# Mutating a nanobody against a Butyrivibrio DUF5082 protein

The starting design is a 121-residue nanobody that sits against a helical surface of its target, a DUF5082 domain-containing protein from an unclassified Butyrivibrio. All structures and binding effects here are computed, not measured in a lab.

Target sequence: MRSIEDIQTEIDALWEKIGRAEDLKAIFIDSRGRIVKKRDMVKTDAYDPFNAYDITRASKWRGDRENKAADMKRTISEHTKNAQKQAASTISELDAAIEKLDELIEKWKERIEHLEAEKDEIESMQESGNQEAG

Starting nanobody: QVQLVESGGGLVQAGGSLRLSCAASGFTFKDAFMYWYRQAPGKEREWVAAIMDSGDYPRYADSVKGRFTISRDNAKNTVYLQMNSLKPEDTAVYYCNVKARGGGGTGYKYWGQGTQVTVSA

Backbone model:
Amino acid sequence: MRSIEDIQTEIDALWEKIGRAEDLKAIFIDSRGRIVKKRDMVKTDAYDPFNAYDITRASKWRGDRENKAADMKRTISEHTKNAQKQAASTISELDAAIEKLDELIEKWKERIEHLEAEKDEIESMQESGNQEAG
Amino acid sequence: QVQLVESGGGLVQAGGSLRLSCAASGFTFKDAFMYWYRQAPGKEREWVAAIMDSGDYPRYADSVKGRFTISRDNAKNTVYLQMNSLKPEDTAVYYCNVKARGGGGTGYKYWGQGTQVTVSA
Repeated sequence: MRSIEDIQTEIDALWEKIGRAEDLKAIFIDSRGRIVKKRDMVKTDAYDPFNAYDITRASKWRGDRENKAADMKRTISEHTKNAQKQAASTISELDAAIEKLDELIEKWKERIEHLEAEKDEIESMQESGNQEAG
Repeated sequence: QVQLVESGGGLVQAGGSLRLSCAASGFTFKDAFMYWYRQAPGKEREWVAAIMDSGDYPRYADSVKGRFTISRDNAKNTVYLQMNSLKPEDTAVYYCNVKARGGGGTGYKYWGQGTQVTVSA
């Protein structure tokens, strides 16, 4: 039979696991935020201004300059699109990890609640035993 | 933005009582576990108490068990530390803390500015 002391040791260990998972979750949330910010800056600083530059001014610039600008615009658009796909994939992985950490924290919280109830039951039996002996 | 504001500290004689409050904002308080820490001059910050989102089964450091009580009011986004039978060794700056929270923003441990508790002999 487990002692109240052994049960309390497991409760304390579960609290430590919860704390470490909360710390890791916080790191993942912060990392996710930085990736979203960088994704938005790449689109704003490179993709949108360059696309706007080339669209309607080419009438006086036909020929070689227009063709080179169009080629450069397409290349930048492809790199920007690839960067956005990589960011979306990383964001999805972080979201899955955060969800898993939440599941673990809830599971460990429920285990603590169960163990606390076991402690209460054992203390109740010890109190009844003492009353009978007394 | 996460903000934690501790209050209620002060100067008290040994054997006295104080009630600390920590007002929280910028995260979903009702879903967060909350912690109290303290730091005495020249010492490392040490854990004092923890409380689940529900308020059930609070946990205490051995040095404060039976004397301190952590509680929370989810309607006011506030966590409390009732400190009774204070001893000079309880003298420290007390901080509340949240480790993780839902939603966006930084997920690092957040600390308030702290509130000074001084217990005279």

Numbering is sequential along each chain, with no antibody scheme. The binder's Phe33, Ala50, Met52 and Arg59 gather around target Trp15, and its Tyr35 hydrogen-bonds to target Glu22. Salt bridges link binder Asp53, Arg59 and Lys109 to target Lys109, Asp12 and Asp23, respectively. Each trial mutates the best design so far, called the reference.

Trial 1. Q: Binder Asp53, in CDR2, pairs with target Lys109, and Tyr108, in CDR3, rests on target Asp30. Is p.Asp53Thr/p.Tyr108Glu bad news for binding? A: Yes, predicted binding is far weaker, and no reliable pose emerges. Threonine cannot keep the salt bridge, a plausible cause, though the two mutations are not tested separately.

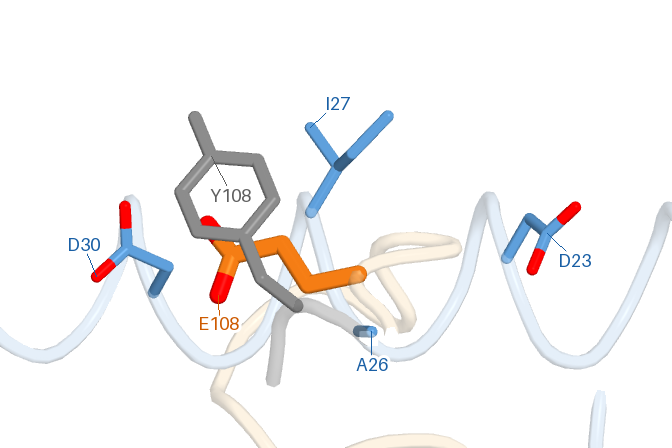
Binder p.Tyr108Glu overlaid on the earlier pose, with the old side chain gray, the new one orange, and target Asp23, Ala26, Ile27 and Asp30 blue. Only one of the repeated predictions is pictured each time, with dashes for its possible hydrogen bonds; only those that persist from model to model count as bonds in the text.

Trial 2. Q: Suppose I introduce p.Asp53Glu/p.Lys99Asn, changing the same bridging aspartate and a CDR3 lysine that lies against target Glu22. What happens to binding? A: It is predicted to decrease sharply. The variant cannot be placed with confidence. Glutamate keeps the negative charge, so its extra length may matter, or the binder may miss a lysine beside an acidic patch.

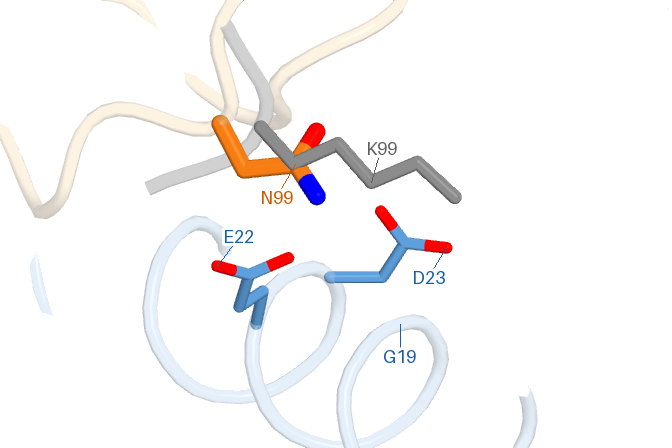
Binder p.Lys99Asn overlaid on the earlier pose, with target Gly19, Glu22 and Asp23.

Trial 3. Q: CDR2's Tyr57 leans on target Glu113 and Glu116, while CDR3's Gly107 grazes target Ala26, Ile27 and Asp30. Which binds more strongly, p.Tyr57Trp/p.Gly107Ile or the reference? A: The reference, by a wide predicted margin. Both mutations add bulk and might crowd the interface, but there is no dependable structure to check.

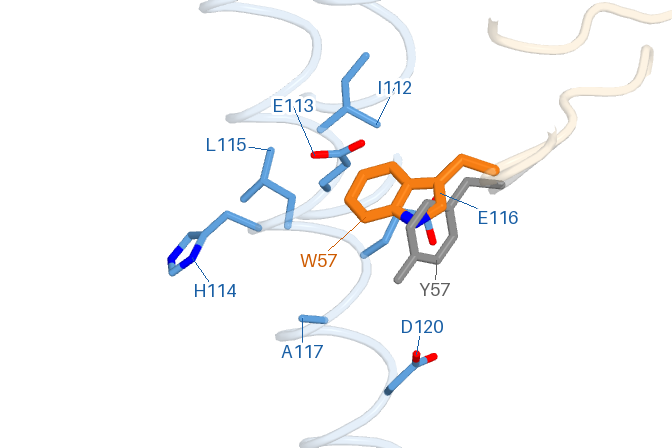
Binder p.Tyr57Trp overlaid on the earlier pose, with target Ile112, Glu113, Glu116 and their neighbors.

Trial 4. Q: CDR2's Asp56 has no lasting target contact, and binder Tyr108 touches target Asp30. Does p.Asp56Ser/p.Tyr108Glu bind better or worse than the reference? A: Better; predicted binding improves, and this variant becomes the reference. Neither new side chain holds on to the target. Elsewhere, the backbones of binder Ala100 and Arg101 gain hydrogen bonds to target Glu22, while binder Lys109 loses its bridge to target Asp23. CDR3 may be settling more favorably, though neither mutation can take sole credit. Since Glu108 is tolerated here, suspicion in trial 1 falls on Thr53.

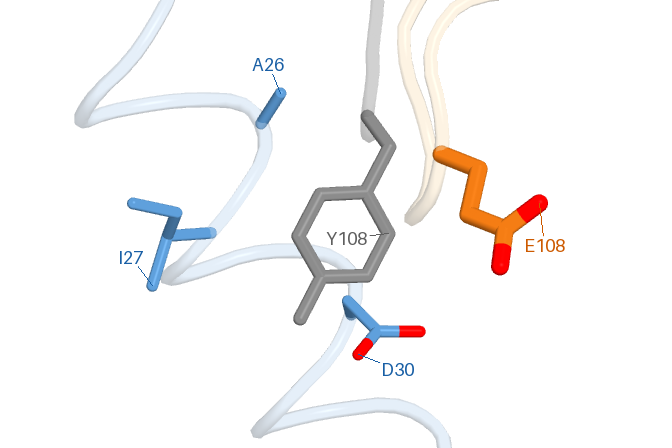
Binder p.Tyr108Glu with target Ala26, Ile27 and Asp30.

Trial 5. Q: In CDR3, Ala100 bonds to target Glu22 through its backbone and nestles against target Lys25 and Ala26, while Thr106 brushes that same Ala26. Is p.Ala100Met/p.Thr106Gly bad news? A: Yes, very bad news for predicted binding. No convincing pose is found. Methionine may be too long for alanine's space, and another glycine may loosen an already glycine-rich loop.

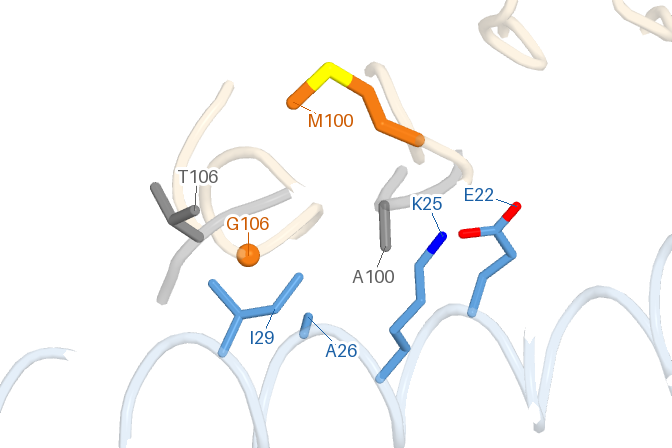
Binder p.Ala100Met/p.Thr106Gly with target Glu22, Lys25, Ala26 and Ile29.

Trial 6. Q: Binder Asp53 still pairs with target Lys109, and binder Gly107 now has no consistent partner. What happens if I introduce p.Asp53Asn/p.Gly107Pro? A: Computed binding falls steeply, leaving the pose uncertain. Asparagine has roughly aspartate's shape without its charge, again suggesting that the salt bridge matters. Proline could also force CDR3 into an awkward shape.

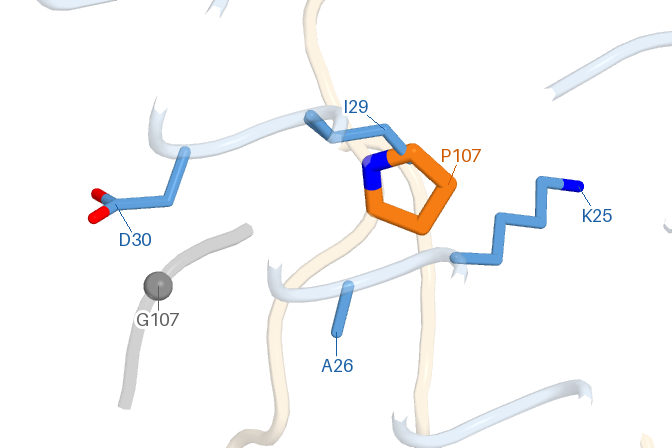
Binder p.Gly107Pro overlaid on the earlier pose, with target Lys25, Ala26, Ile29 and Asp30.

Trial 7. Q: Binder Tyr57 lies against target Glu113 and Glu116, while the binder's own Lys109, in CDR3, no longer has a steady contact. How does p.Tyr57Leu/p.Lys109His rank against the reference? A: The reference is predicted to bind far more strongly. The variant has no trustworthy pose. Nonpolar leucine may suit the glutamates poorly, or removing a positive charge may reduce attraction to this acidic surface.

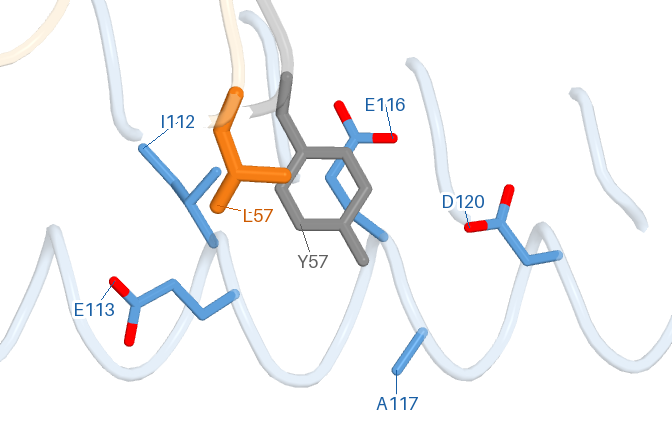
Binder p.Tyr57Leu with target Ile112, Glu113, Glu116, Ala117 and Asp120.

Trial 8. Q: Binder Ala100 sits against target Glu22, Lys25 and Ala26, whereas binder Gly107 remains unengaged. If I order p.Ala100Asn/p.Gly107Lys, should I expect better or worse binding? A: Much worse; modelled binding drops, and no clear placement results. Position 100 may lack room even for asparagine, or the loop may need glycine's flexibility at 107.

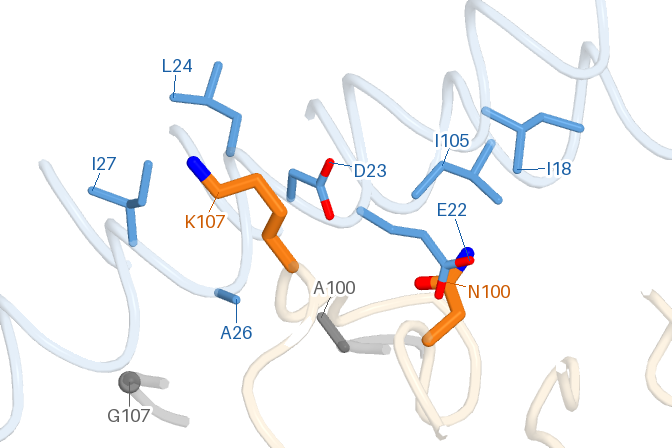
Binder p.Ala100Asn/p.Gly107Lys overlaid on the earlier pose, with target residues including Glu22, Asp23 and Ala26.

Trial 9. Q: Binder Tyr57 covers target Glu113 and Glu116, and binder Ala100 meets target Glu22, Lys25 and Ala26. Is p.Tyr57Ser/p.Ala100Arg bad news? A: Yes, the predicted loss is large, with no reliable pose to explain it. Like methionine and asparagine, arginine may push the backbone at 100 away from target Glu22. Serine's part cannot be read from this pair.

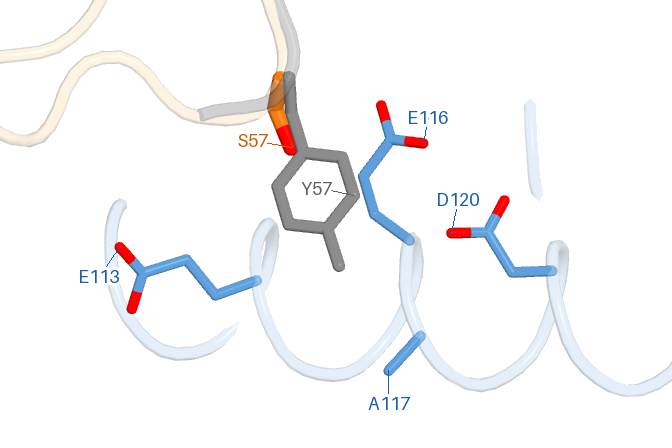
Binder p.Tyr57Ser overlaid on the earlier pose, with target Glu113, Glu116, Ala117 and Asp120.

Trial 10. Q: In CDR2, Met52 touches target Trp15, Lys109 and Ile112, and Tyr57 touches target Glu113 and Glu116. What happens with p.Met52Leu/p.Tyr57Ser? A: Predicted binding increases, and both mutations join the reference. Leu52 keeps the contacts with target Trp15 and Lys109, while Ser57 hydrogen-bonds to target Trp15 and Glu116. Binder Ser54 gains a hydrogen bond to target Glu113, although binder Asp53 now sits near that glutamate's like charge. A small hydroxyl side chain may let the loop fit closer, with leucine possibly contributing. Arg100 now looks the likelier problem in trial 9.

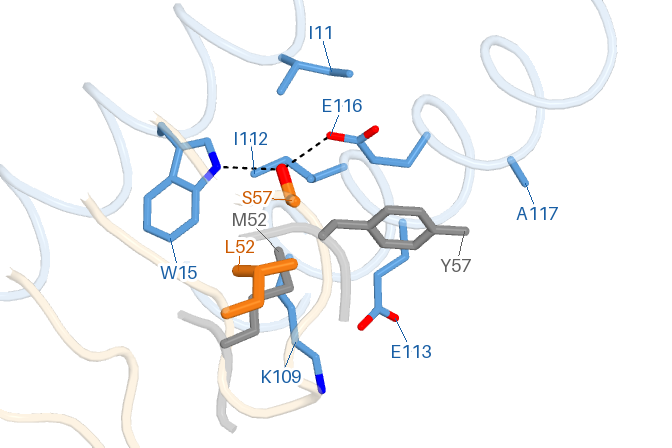
Binder p.Met52Leu/p.Tyr57Ser with target residues including Trp15, Lys109, Glu113 and Glu116.

Trial 11. Q: CDR1's Tyr35 hydrogen-bonds to target Glu22, CDR2's Arg59 forms a salt bridge with target Asp12, and both flank target Trp15. Which binds more strongly, p.Tyr35Leu/p.Arg59Gly or the reference? A: The prediction heavily favors the reference. The variant's placement is unresolved. Neither new side chain can make those polar links, and their smaller size probably leaves Trp15 less covered.

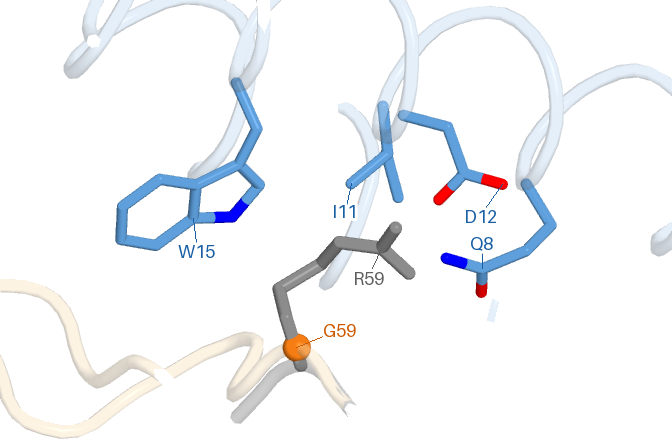
Binder p.Arg59Gly overlaid on the earlier pose, with target Gln8, Ile11, Asp12 and Trp15.

Trial 12. Q: CDR2's Ala50 presses against target Trp15, and CDR3's Thr106 skims target Ala26 and Asp30. Does p.Ala50Val/p.Thr106Val bind better or worse? A: Far worse, by prediction. The nanobody adopts a different pose, with Val50 against target Glu113 and Val106 lacking a stable contact. Branched valine may not fit where alanine's methyl group meets the tryptophan.

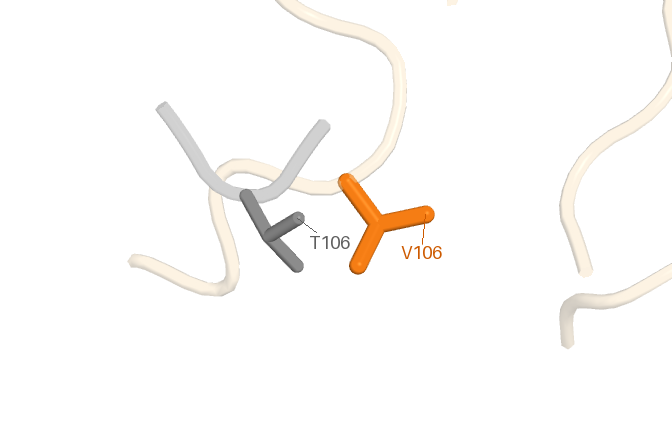
Binder p.Thr106Val, with the old binder overlaid on the new pose and no target residue near enough to draw.

Trial 13. Q: CDR1's Phe33 sits among target Trp15, Ile18, Ile105 and Lys109, and binder Ser57 bonds to target Trp15 and Glu116. Is p.Phe33Met/p.Ser57Leu bad news? A: Yes, expected binding is much weaker, and the pose is in doubt. Flexible methionine may fill the hydrophobic patch less well than a flat ring, and leucine has no hydroxyl for hydrogen bonding.

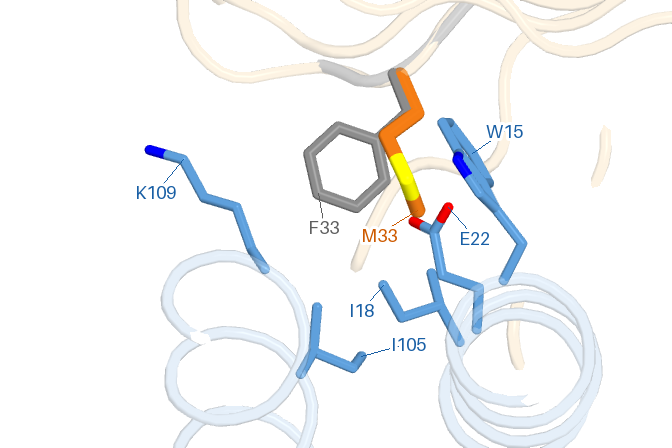
Binder p.Phe33Met overlaid on the earlier pose, with target Trp15, Ile18, Glu22, Ile105 and Lys109.

Trial 14. Q: Binder Leu52 contacts target Trp15 and Lys109, while binder Thr106 lightly touches target Ala26 and Asp30. What does p.Leu52Arg/p.Thr106Gly do to binding? A: Computed binding decreases greatly. In an altered pose, Arg52 forms salt bridges with target Glu106 and Glu113, but leaves Trp15 and lies against the target's positive Lys109. Gly106 makes no lasting contact. The new bridges apparently cannot make up for the original packing.

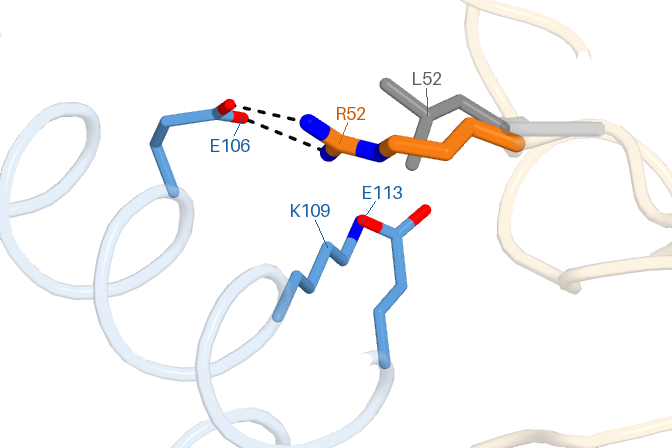
Binder p.Leu52Arg, with the old binder overlaid on the new pose, beside target Glu106, Lys109 and Glu113.

Trial 15. Q: Binder Arg59 engages target Asp12 and Trp15. CDR3's Arg101 bonds to target Glu22 through its backbone and pairs with target Glu106, close to target Lys109. How does p.Arg59Tyr/p.Arg101Asn rank against the reference? A: The reference is far stronger in the prediction. The pose changes, putting Tyr59 on target Phe28 and Ala97 and leaving Asn101 just reaching target Glu16. Losing both salt bridges may remove what keeps the nanobody aligned.

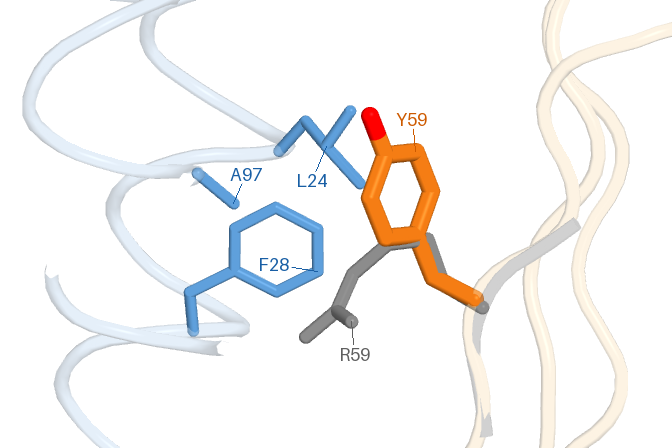
Binder p.Arg59Tyr, with the old binder overlaid on the new pose, beside target Leu24, Phe28 and Ala97.

The best design overall comes from trial 10 and carries p.Met52Leu/p.Asp56Ser/p.Tyr57Ser/p.Tyr108Glu. It has a confidently modelled interface and is predicted to bind far better than the starting nanobody.

Final sequence: QVQLVESGGGLVQAGGSLRLSCAASGFTFKDAFMYWYRQAPGKEREWVAAILDSGSSPRYADSVKGRFTISRDNAKNTVYLQMNSLKPEDTAVYYCNVKARGGGGTGEKYWGQGTQVTVSA

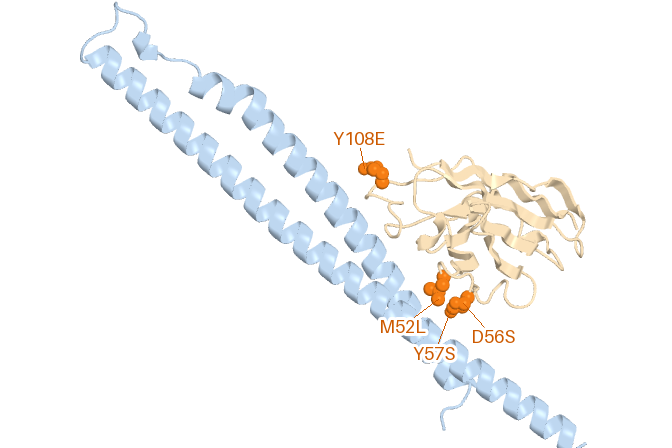
The whole final complex, with the target pale blue, the binder pale orange and side chains that differ from the start as orange spheres.

So what does this target want? Mutations come in pairs here, so preferences at single positions are inferences. The predictions favor a close fit around target Trp15, built from aromatic Phe33 and Tyr35, tiny Ala50, a nonpolar residue such as leucine at 52, and a small hydrogen-bonding serine at 57. Around that core, they favor matched charges: binder Asp53 with target Lys109, Arg59 with target Asp12, Lys99 with target Asp23, and Arg101 with target Glu106. Target Glu22 takes hydrogen bonds from binder Tyr35 and the backbone at 100 and 101, an arrangement that binder Ser56 and Glu108 may help indirectly.

The predictions disfavor variants that enlarge the binder's Ala50 or Ala100, put arginine at 52, place leucine or tryptophan at 57, or give up the aromatic rings at 33 and 35 or the salt-bridging residues. Even glutamate looks a doubtful substitute for Asp53. Every variant replacing binder Thr106 or Gly107 also fares poorly, so having little contact with the target is no assurance that a loop position is free to change.